# Editing a minibinder against Bacillales thioredoxin

Target thioredoxin: MSINIASIDNYQELVKEGFVIVDFYTDFCAPCKRFAKILDDVDFEMSFVNIVKVNATHYPELAERFDIKASPTVLFYKDNVIVEQHVGVIEMEPLKEKIASYIY

Starting binder, 77 residues: NKAARELLIILRLYSYNYPEASIAYNIVQKYVEKGDVLESYRRALEFFDKVPDKEDNKEFKKAMKELLKKLIKEDSQ

Backbone model:
């Protein structure tokens, strides 16, 4: 499964291996909804990318753990290490380029 | 106070897209720092009541007011 919904209980299991994109989002967030569509397209085009979604409104303790202060905020993991944090929407083409930079 | 801490996290998150959340954050933080947790919720709720309705903030305002009412009820018990 390429897109997984995180909770406080399963977050670490979801990010521990490989290349993972974590999307911290909130309710009532139009840019979050737009980015979710971009992530759906990435999941379809790049099946080797694992996507994790965290509703920071439902899990503020996770948002606090990673010092998430804005939505959407994106964490990029490679082999259990956060390699980048990005605040805001990442458009499709820049996102694909960024993914390629970490894969290769 | 766990509830107040989580409220501040939530308000900080919403501040990115809702300027009124930034104001509410400052209200809550000010009173929480003084140890006035219940008053922080009441002042934030009073503030949201005064925020003008807009197309893009109506559901947000409603949700925040409901959360604050819940916190006030829980804290006063």

The binder's first helix lay across target Pro60 and Glu64 and the loop residues Ile68 to Ser71. Binder Tyr14, Tyr18 and helix 4 gathered around target Phe28. All structures and effects here came from a structure prediction model and may not reflect real binding.

Each mutant was compared with the template, the best design up to that point. Edited residues belong to the binder, and their contact partners to the target.

## R5E and A63P

Arg5 formed a salt bridge with target Glu64, and binder Ala63 packed on Phe28. The mutant was predicted to destabilize the complex severely, and no reliable pose emerged. Glu5 could repel Glu64, while proline could disrupt helix 4.

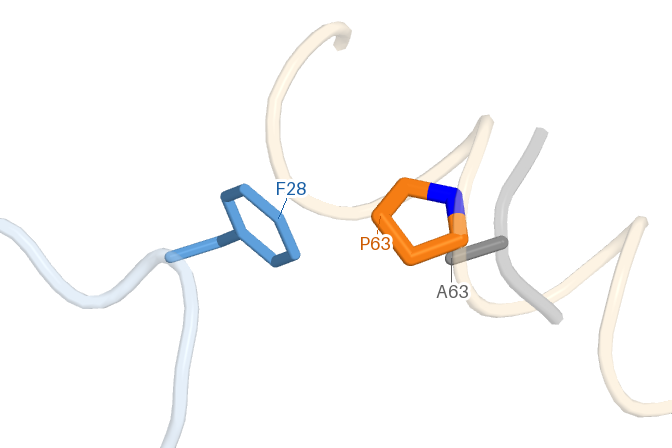
A63P near target Phe28, with the old side chain gray, the new one orange and target residues blue. Each close-up shows one of several predicted models, with close polar atoms joined by dashes; only those that persist from model to model count as bonds in the text.

## I9V and Y16H

Ile9 rested on target Pro60 and Glu64, and Tyr16 on Ala70, Ser71 and Val87. This pair was predicted to bind more tightly and became the template. Val9 kept both partners, His16 touched Ala70 and hydrogen-bonded to the Lys69 backbone, and binder Ile10 reached Pro60. The smaller valine may have let the helix settle, though neither edit was tested alone.

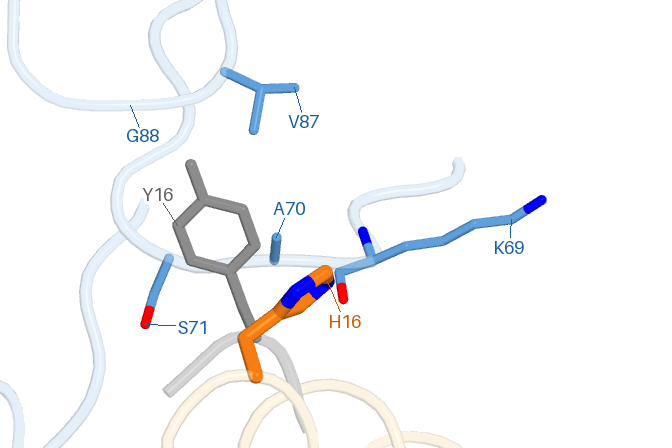
Y16H with target Lys69, Ala70, Ser71 and Val87.

## L13Y and Y18W

Leu13 nestled among target Thr26, Ala56, Ile68, Lys69 and Ala70. Tyr18 packed on Phe28 and hydrogen-bonded to its backbone. A much weaker binder was expected, with no dependable placement. Tyrosine may have overfilled the space at 13, and tryptophan lacks the hydroxyl that probably made Tyr18's bond.

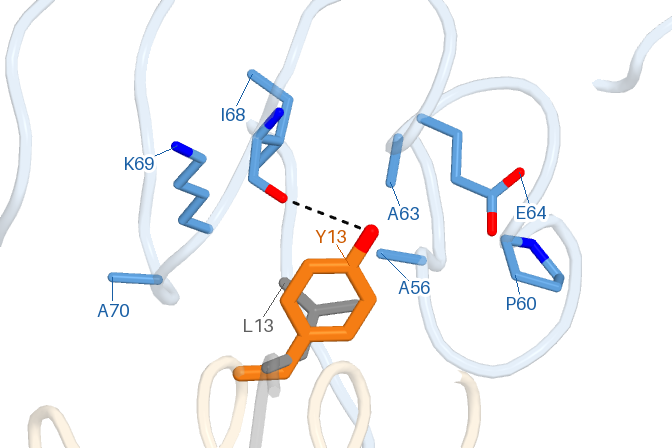
L13Y with target Ala56, Ile68, Lys69 and Ala70.

## L13Q and A63F

These replaced the same enclosed leucine and the alanine against target Phe28. Predicted binding weakened sharply, and the pose was uncertain. Burying glutamine's polar amide could be costly, as could crowding Phe28 with another ring.

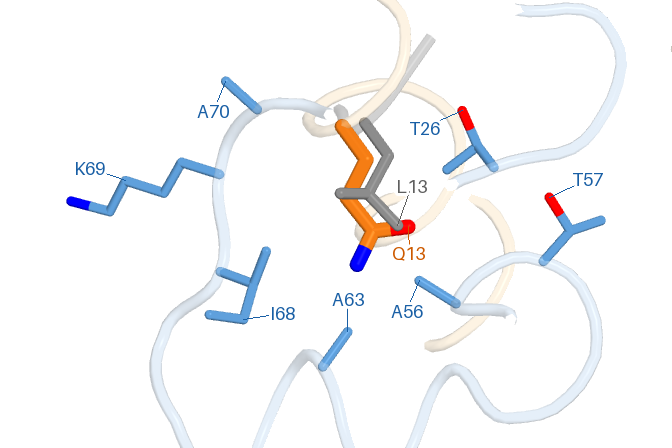
L13Q with target Thr26, Ala56, Ile68 and Ala70.

## E6K and L13I

Glu6 touched target Pro60 and sat near the like-charged Glu61, while Leu13 occupied its site beside Ile68. The mutant was predicted to bind about as tightly as the template, which stayed. Lys6 still touched Pro60, and Ile13 kept only Lys69 and Ala70. Relief of charge repulsion may have offset lost packing.

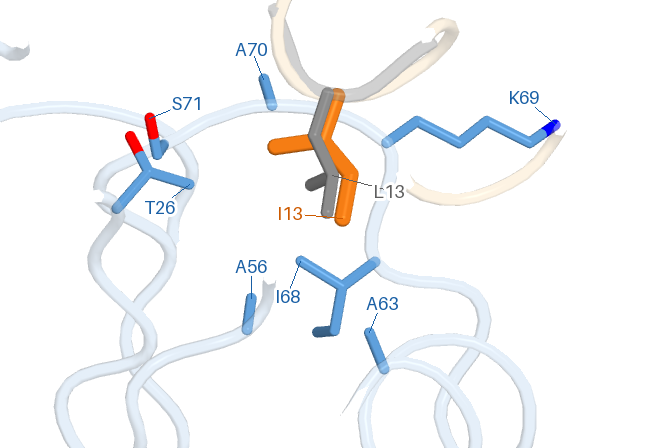
L13I with target Ile68, Lys69 and Ala70.

## H16Y and N17H

His16 contacted Ala70 and the Lys69 backbone, while Asn17 only grazed target Cys29. The edits were predicted to stabilize the complex, and both were carried forward.

The restored Tyr16 again covered Ala70, Ser71 and Val87. His17 packed on Cys29 and Pro31 and hydrogen-bonded to Ser71's backbone and side chain. A ring that also bonds plausibly suited this partly polar patch. Meanwhile, binder Leu13 traded Thr26 for Thr57, and binder Tyr14 lost its bond to the Asp27 backbone.

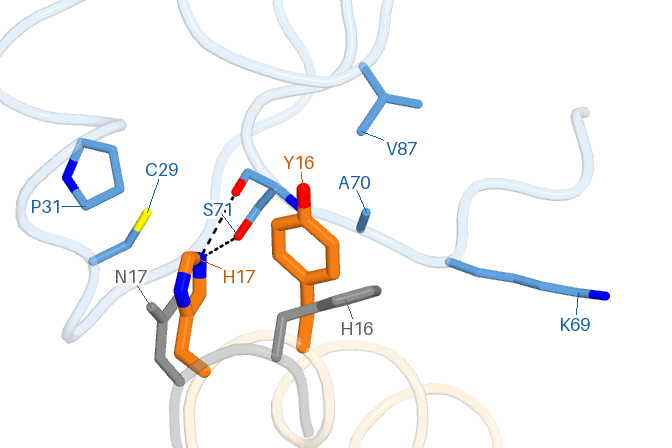
H16Y and N17H with target Cys29, Pro31, Ser71 and Val87.

## R12Y and Y16F

Arg12 lay along target Lys69, and Tyr16 covered Ala70, Ser71 and Val87. The mutant was expected to be a far weaker binder and had no trustworthy pose. A rigid ring may have fitted poorly against Lys69, or Tyr16's hydroxyl may have mattered.

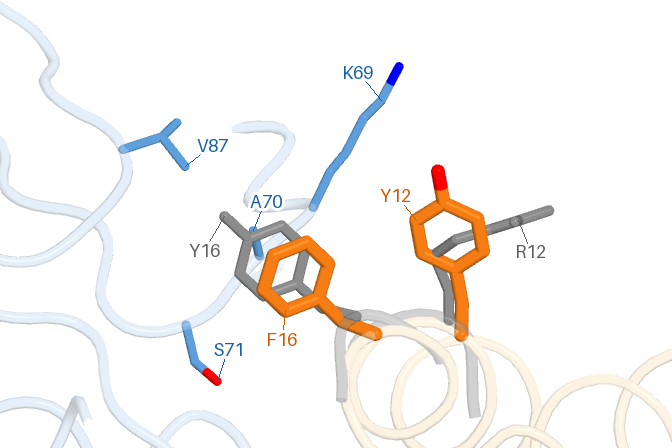
R12Y and Y16F with target Lys69, Ala70, Ser71 and Val87.

## L13E and H17P

Leu13 packed between target Ala56, Thr57 and the Ile68 loop, and His17 bonded to Ser71. Strong destabilization was predicted, without a credible pose. Glutamate would bury a charge, and proline would probably distort helix 1 while removing histidine's bonds.

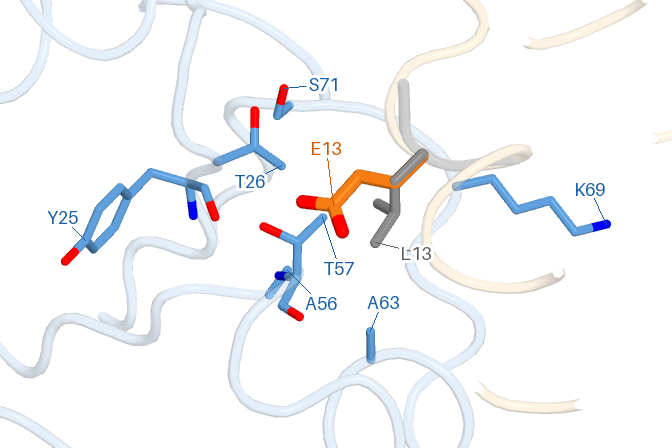
L13E, laid onto the earlier design's pose, with target Thr26, Ala56, Thr57 and Lys69.

## I10L and H17G

Ile10 touched target Thr57 and Pro60, while His17 spanned Cys29, Pro31 and Ser71. This mutant was predicted to bind much more weakly. Leu10 kept the same partners, but Gly17 made no lasting contact, and binder Leu13 slipped off Ala56 and Thr57 toward Thr26. Losing the histidine seemed the likelier cause, especially as glycine also tends to loosen helices.

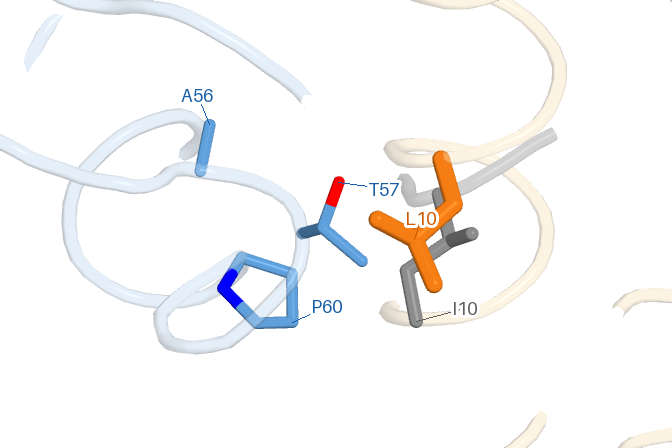
I10L with target Ala56, Thr57 and Pro60.

## R12Q and Y16N

Arg12 leaned on target Lys69, and Tyr16 extended to Val87. The pair was expected to make a weaker binder. Gln12 stayed on Lys69, while Asn16 touched Ala70 and bonded to the Ser71 backbone but lost Val87. That bond, and a regained one from binder Tyr14 to Asp27, apparently did not make up for the ring's packing.

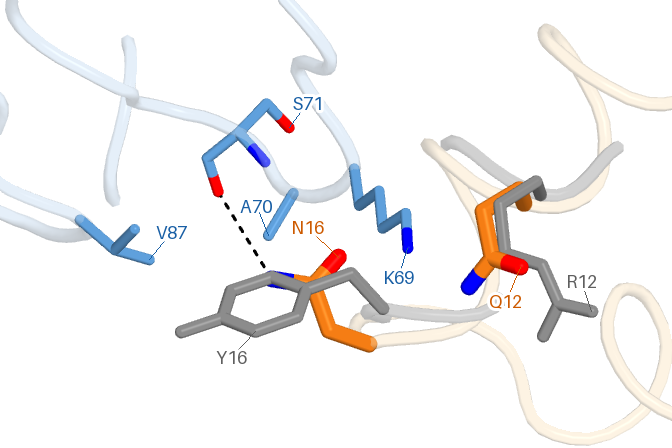
R12Q and Y16N with target Lys69, Ala70, Ser71 and Val87.

## V9W and Y16F

Val9 sat on target Pro60 and Glu64, and Tyr16 on Ala70, Ser71 and Val87. The prediction was a greatly destabilized complex. Phe16 preserved tyrosine's contacts. Trp9 left Pro60, spread over target Ala63, Glu64, Asp67 and Lys69, and bonded to the Ile68 backbone. Its bulk may have shifted the helix, since binder Arg12 now came close to Lys69's like charge. Broader contact did not mean a better predicted fit.

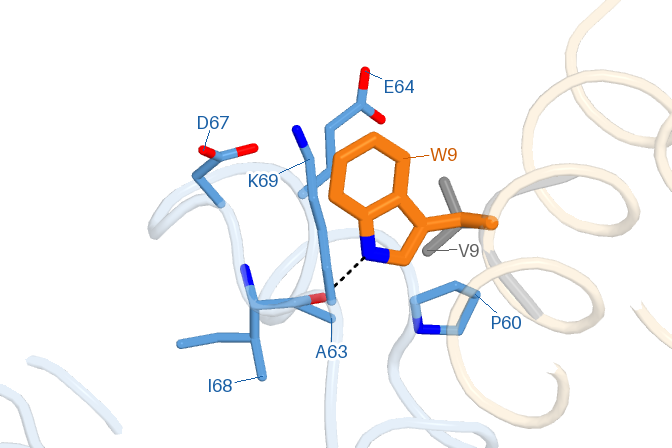
V9W with target Pro60, Glu64, Asp67, Ile68 and Lys69.

## E6Y and L13I

Glu6 still lay on target Pro60 near Glu61, and Leu13 touched Ala56, Thr57, Ile68, Lys69 and Ala70. A stronger binder was expected, and it became the template.

Tyr6 packed on both Pro60 and Glu61, and Ile13 kept all of leucine's partners except Ala56. Tyrosine probably helped by removing repulsion and offering proline a flat surface. The earlier, neutral pairing of L13I with E6K used a different template, so it could not isolate tyrosine's contribution.

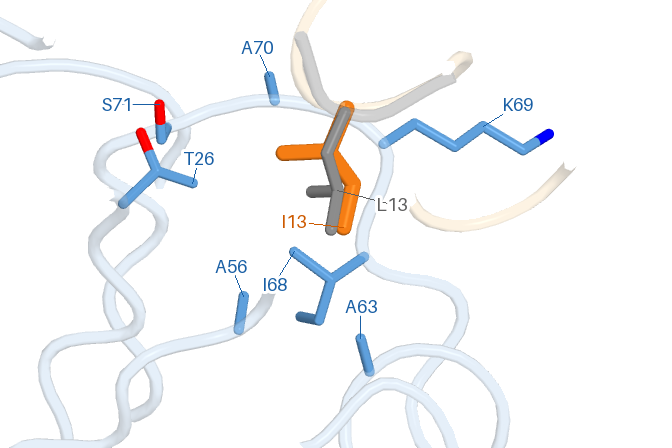
L13I with target Ala56, Ile68, Lys69 and Ala70.

## Y16W and A63T

Tyr16 lay across target Ala70, Ser71 and Val87, and binder Ala63 against Phe28. Much weaker binding was predicted. Thr63 retained Phe28, but Trp16 held only Ala70, and binder Ile13 lost Thr57. The larger ring may not have seated properly, and threonine is less comfortable in a helix than alanine.

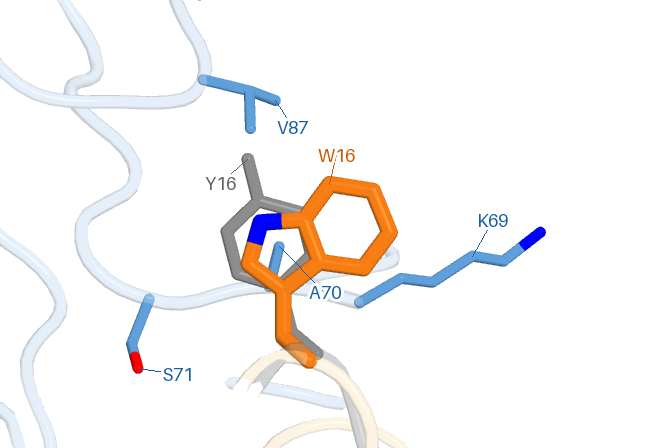
Y16W with target Ala70, Ser71 and Val87.

## H17Y and A63L

His17 touched target Cys29 and Pro31 and bonded to the Ser71 backbone, while binder Ala63 met Phe28. The edits were predicted to destabilize the complex substantially. Tyr17 kept those interactions, and Leu63 added Thr57. However, binder Ile10 and Ile13 lost Thr57, and binder Tyr14 lost Phe28, suggesting that the extra bulk displaced neighboring side chains.

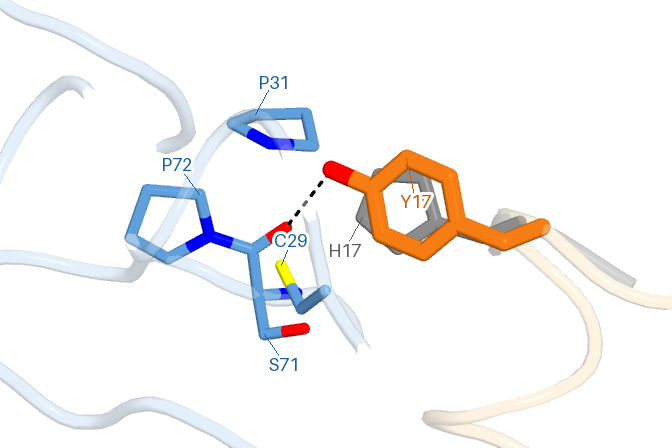
H17Y with target Cys29, Pro31 and Ser71.

## I13W and Y16D

Ile13 fitted against target Thr57, Ile68, Lys69 and Ala70, with Tyr16 nearby on Ala70, Ser71 and Val87. The mutant was expected to be far weaker, and its placement was unreliable. Tryptophan was probably too large, and aspartate put a short, charged group on a largely nonpolar patch.

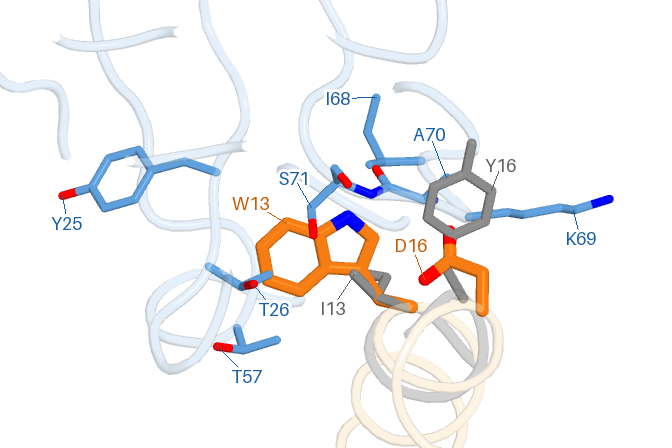
I13W and Y16D, laid onto the earlier design's pose, with target Thr57, Ile68, Ala70 and Ser71.

## Y16L and H17F

Both original rings contacted target Ser71, with Tyr16 also on Ala70 and Val87, and His17 on Cys29 and Pro31. Predicted binding fell steeply. Leu16 reached only Ala70, and Phe17 kept Cys29 and Pro31 but could not supply the hydrogen bond. Binder Arg5, Val9 and Arg12 also lost packing, as though the helix had loosened.

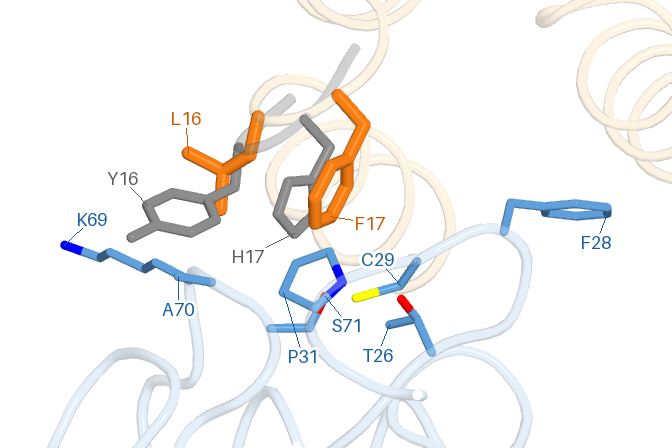
Y16L and H17F with target Cys29, Pro31, Ala70 and Ser71.

## Y16W and Y18M

Tyr16 covered target Ala70, Ser71 and Val87, and Tyr18 held Phe28 through packing and a backbone bond. This mutant was predicted to bind far more weakly. Trp16 kept Ala70 and Val87, Met18 merely brushed Phe28, and binder His17 lost Cys29. Giving up Tyr18's hold was a plausible cause, though Trp16 may have contributed.

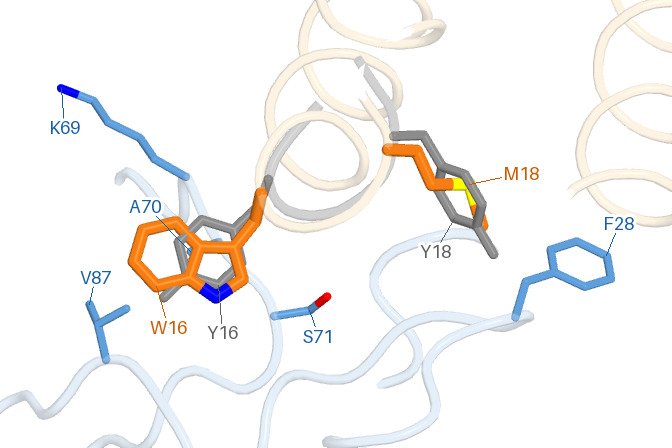
Y16W and Y18M with target Phe28, Ala70, Ser71 and Val87.

## The final design and what the target favored

The best design was the template from E6Y and L13I: NKAARYLLVILRIYSYHYPEASIAYNIVQKYVEKGDVLESYRRALEFFDKVPDKEDNKEFKKAMKELLKKLIKEDSQ

It differed from the start by E6Y, I9V, L13I and N17H. It was expected to be a much stronger binder, and its interface was predicted with confidence.

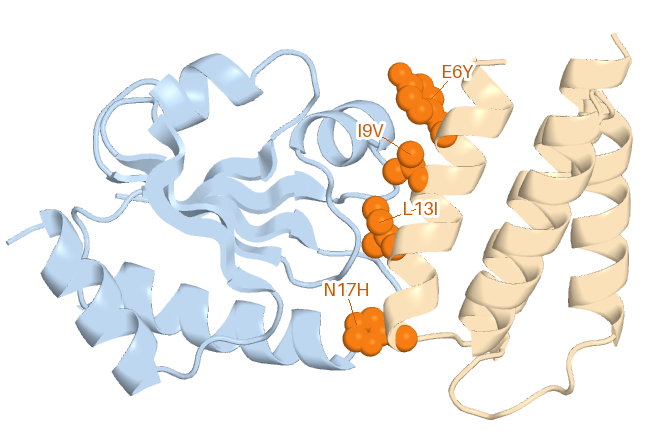
The final complex, with the target pale blue, the binder pale orange and changed side chains as orange spheres.

Because edits came in pairs, preferences at single positions remained inferences. The predictions favored a compact aliphatic core on binder helix 1: Val9 on target Pro60, Ile10 on Thr57 and Pro60, and isoleucine or leucine at 13 against the Ile68 loop.

Around that core, they favored binder Tyr6 over target Pro60 and Glu61, Arg5 paired with Glu64, and Arg12 along Lys69. Tyr16 suited the Ala70 to Val87 patch, although histidine also appeared there in an improved mutant. Position 17 favored histidine, which packed on Cys29 and Pro31 while bonding to Ser71. Target Phe28 was best enclosed by binder Tyr14, Tyr18, Glu59, Phe60 and a small Ala63.

The predictions argued against tryptophan at binder positions 9 and 16, polar or aromatic residues at 13, larger residues at 63, proline within the helices, and giving up the hydrogen bonds of His17 and Tyr18.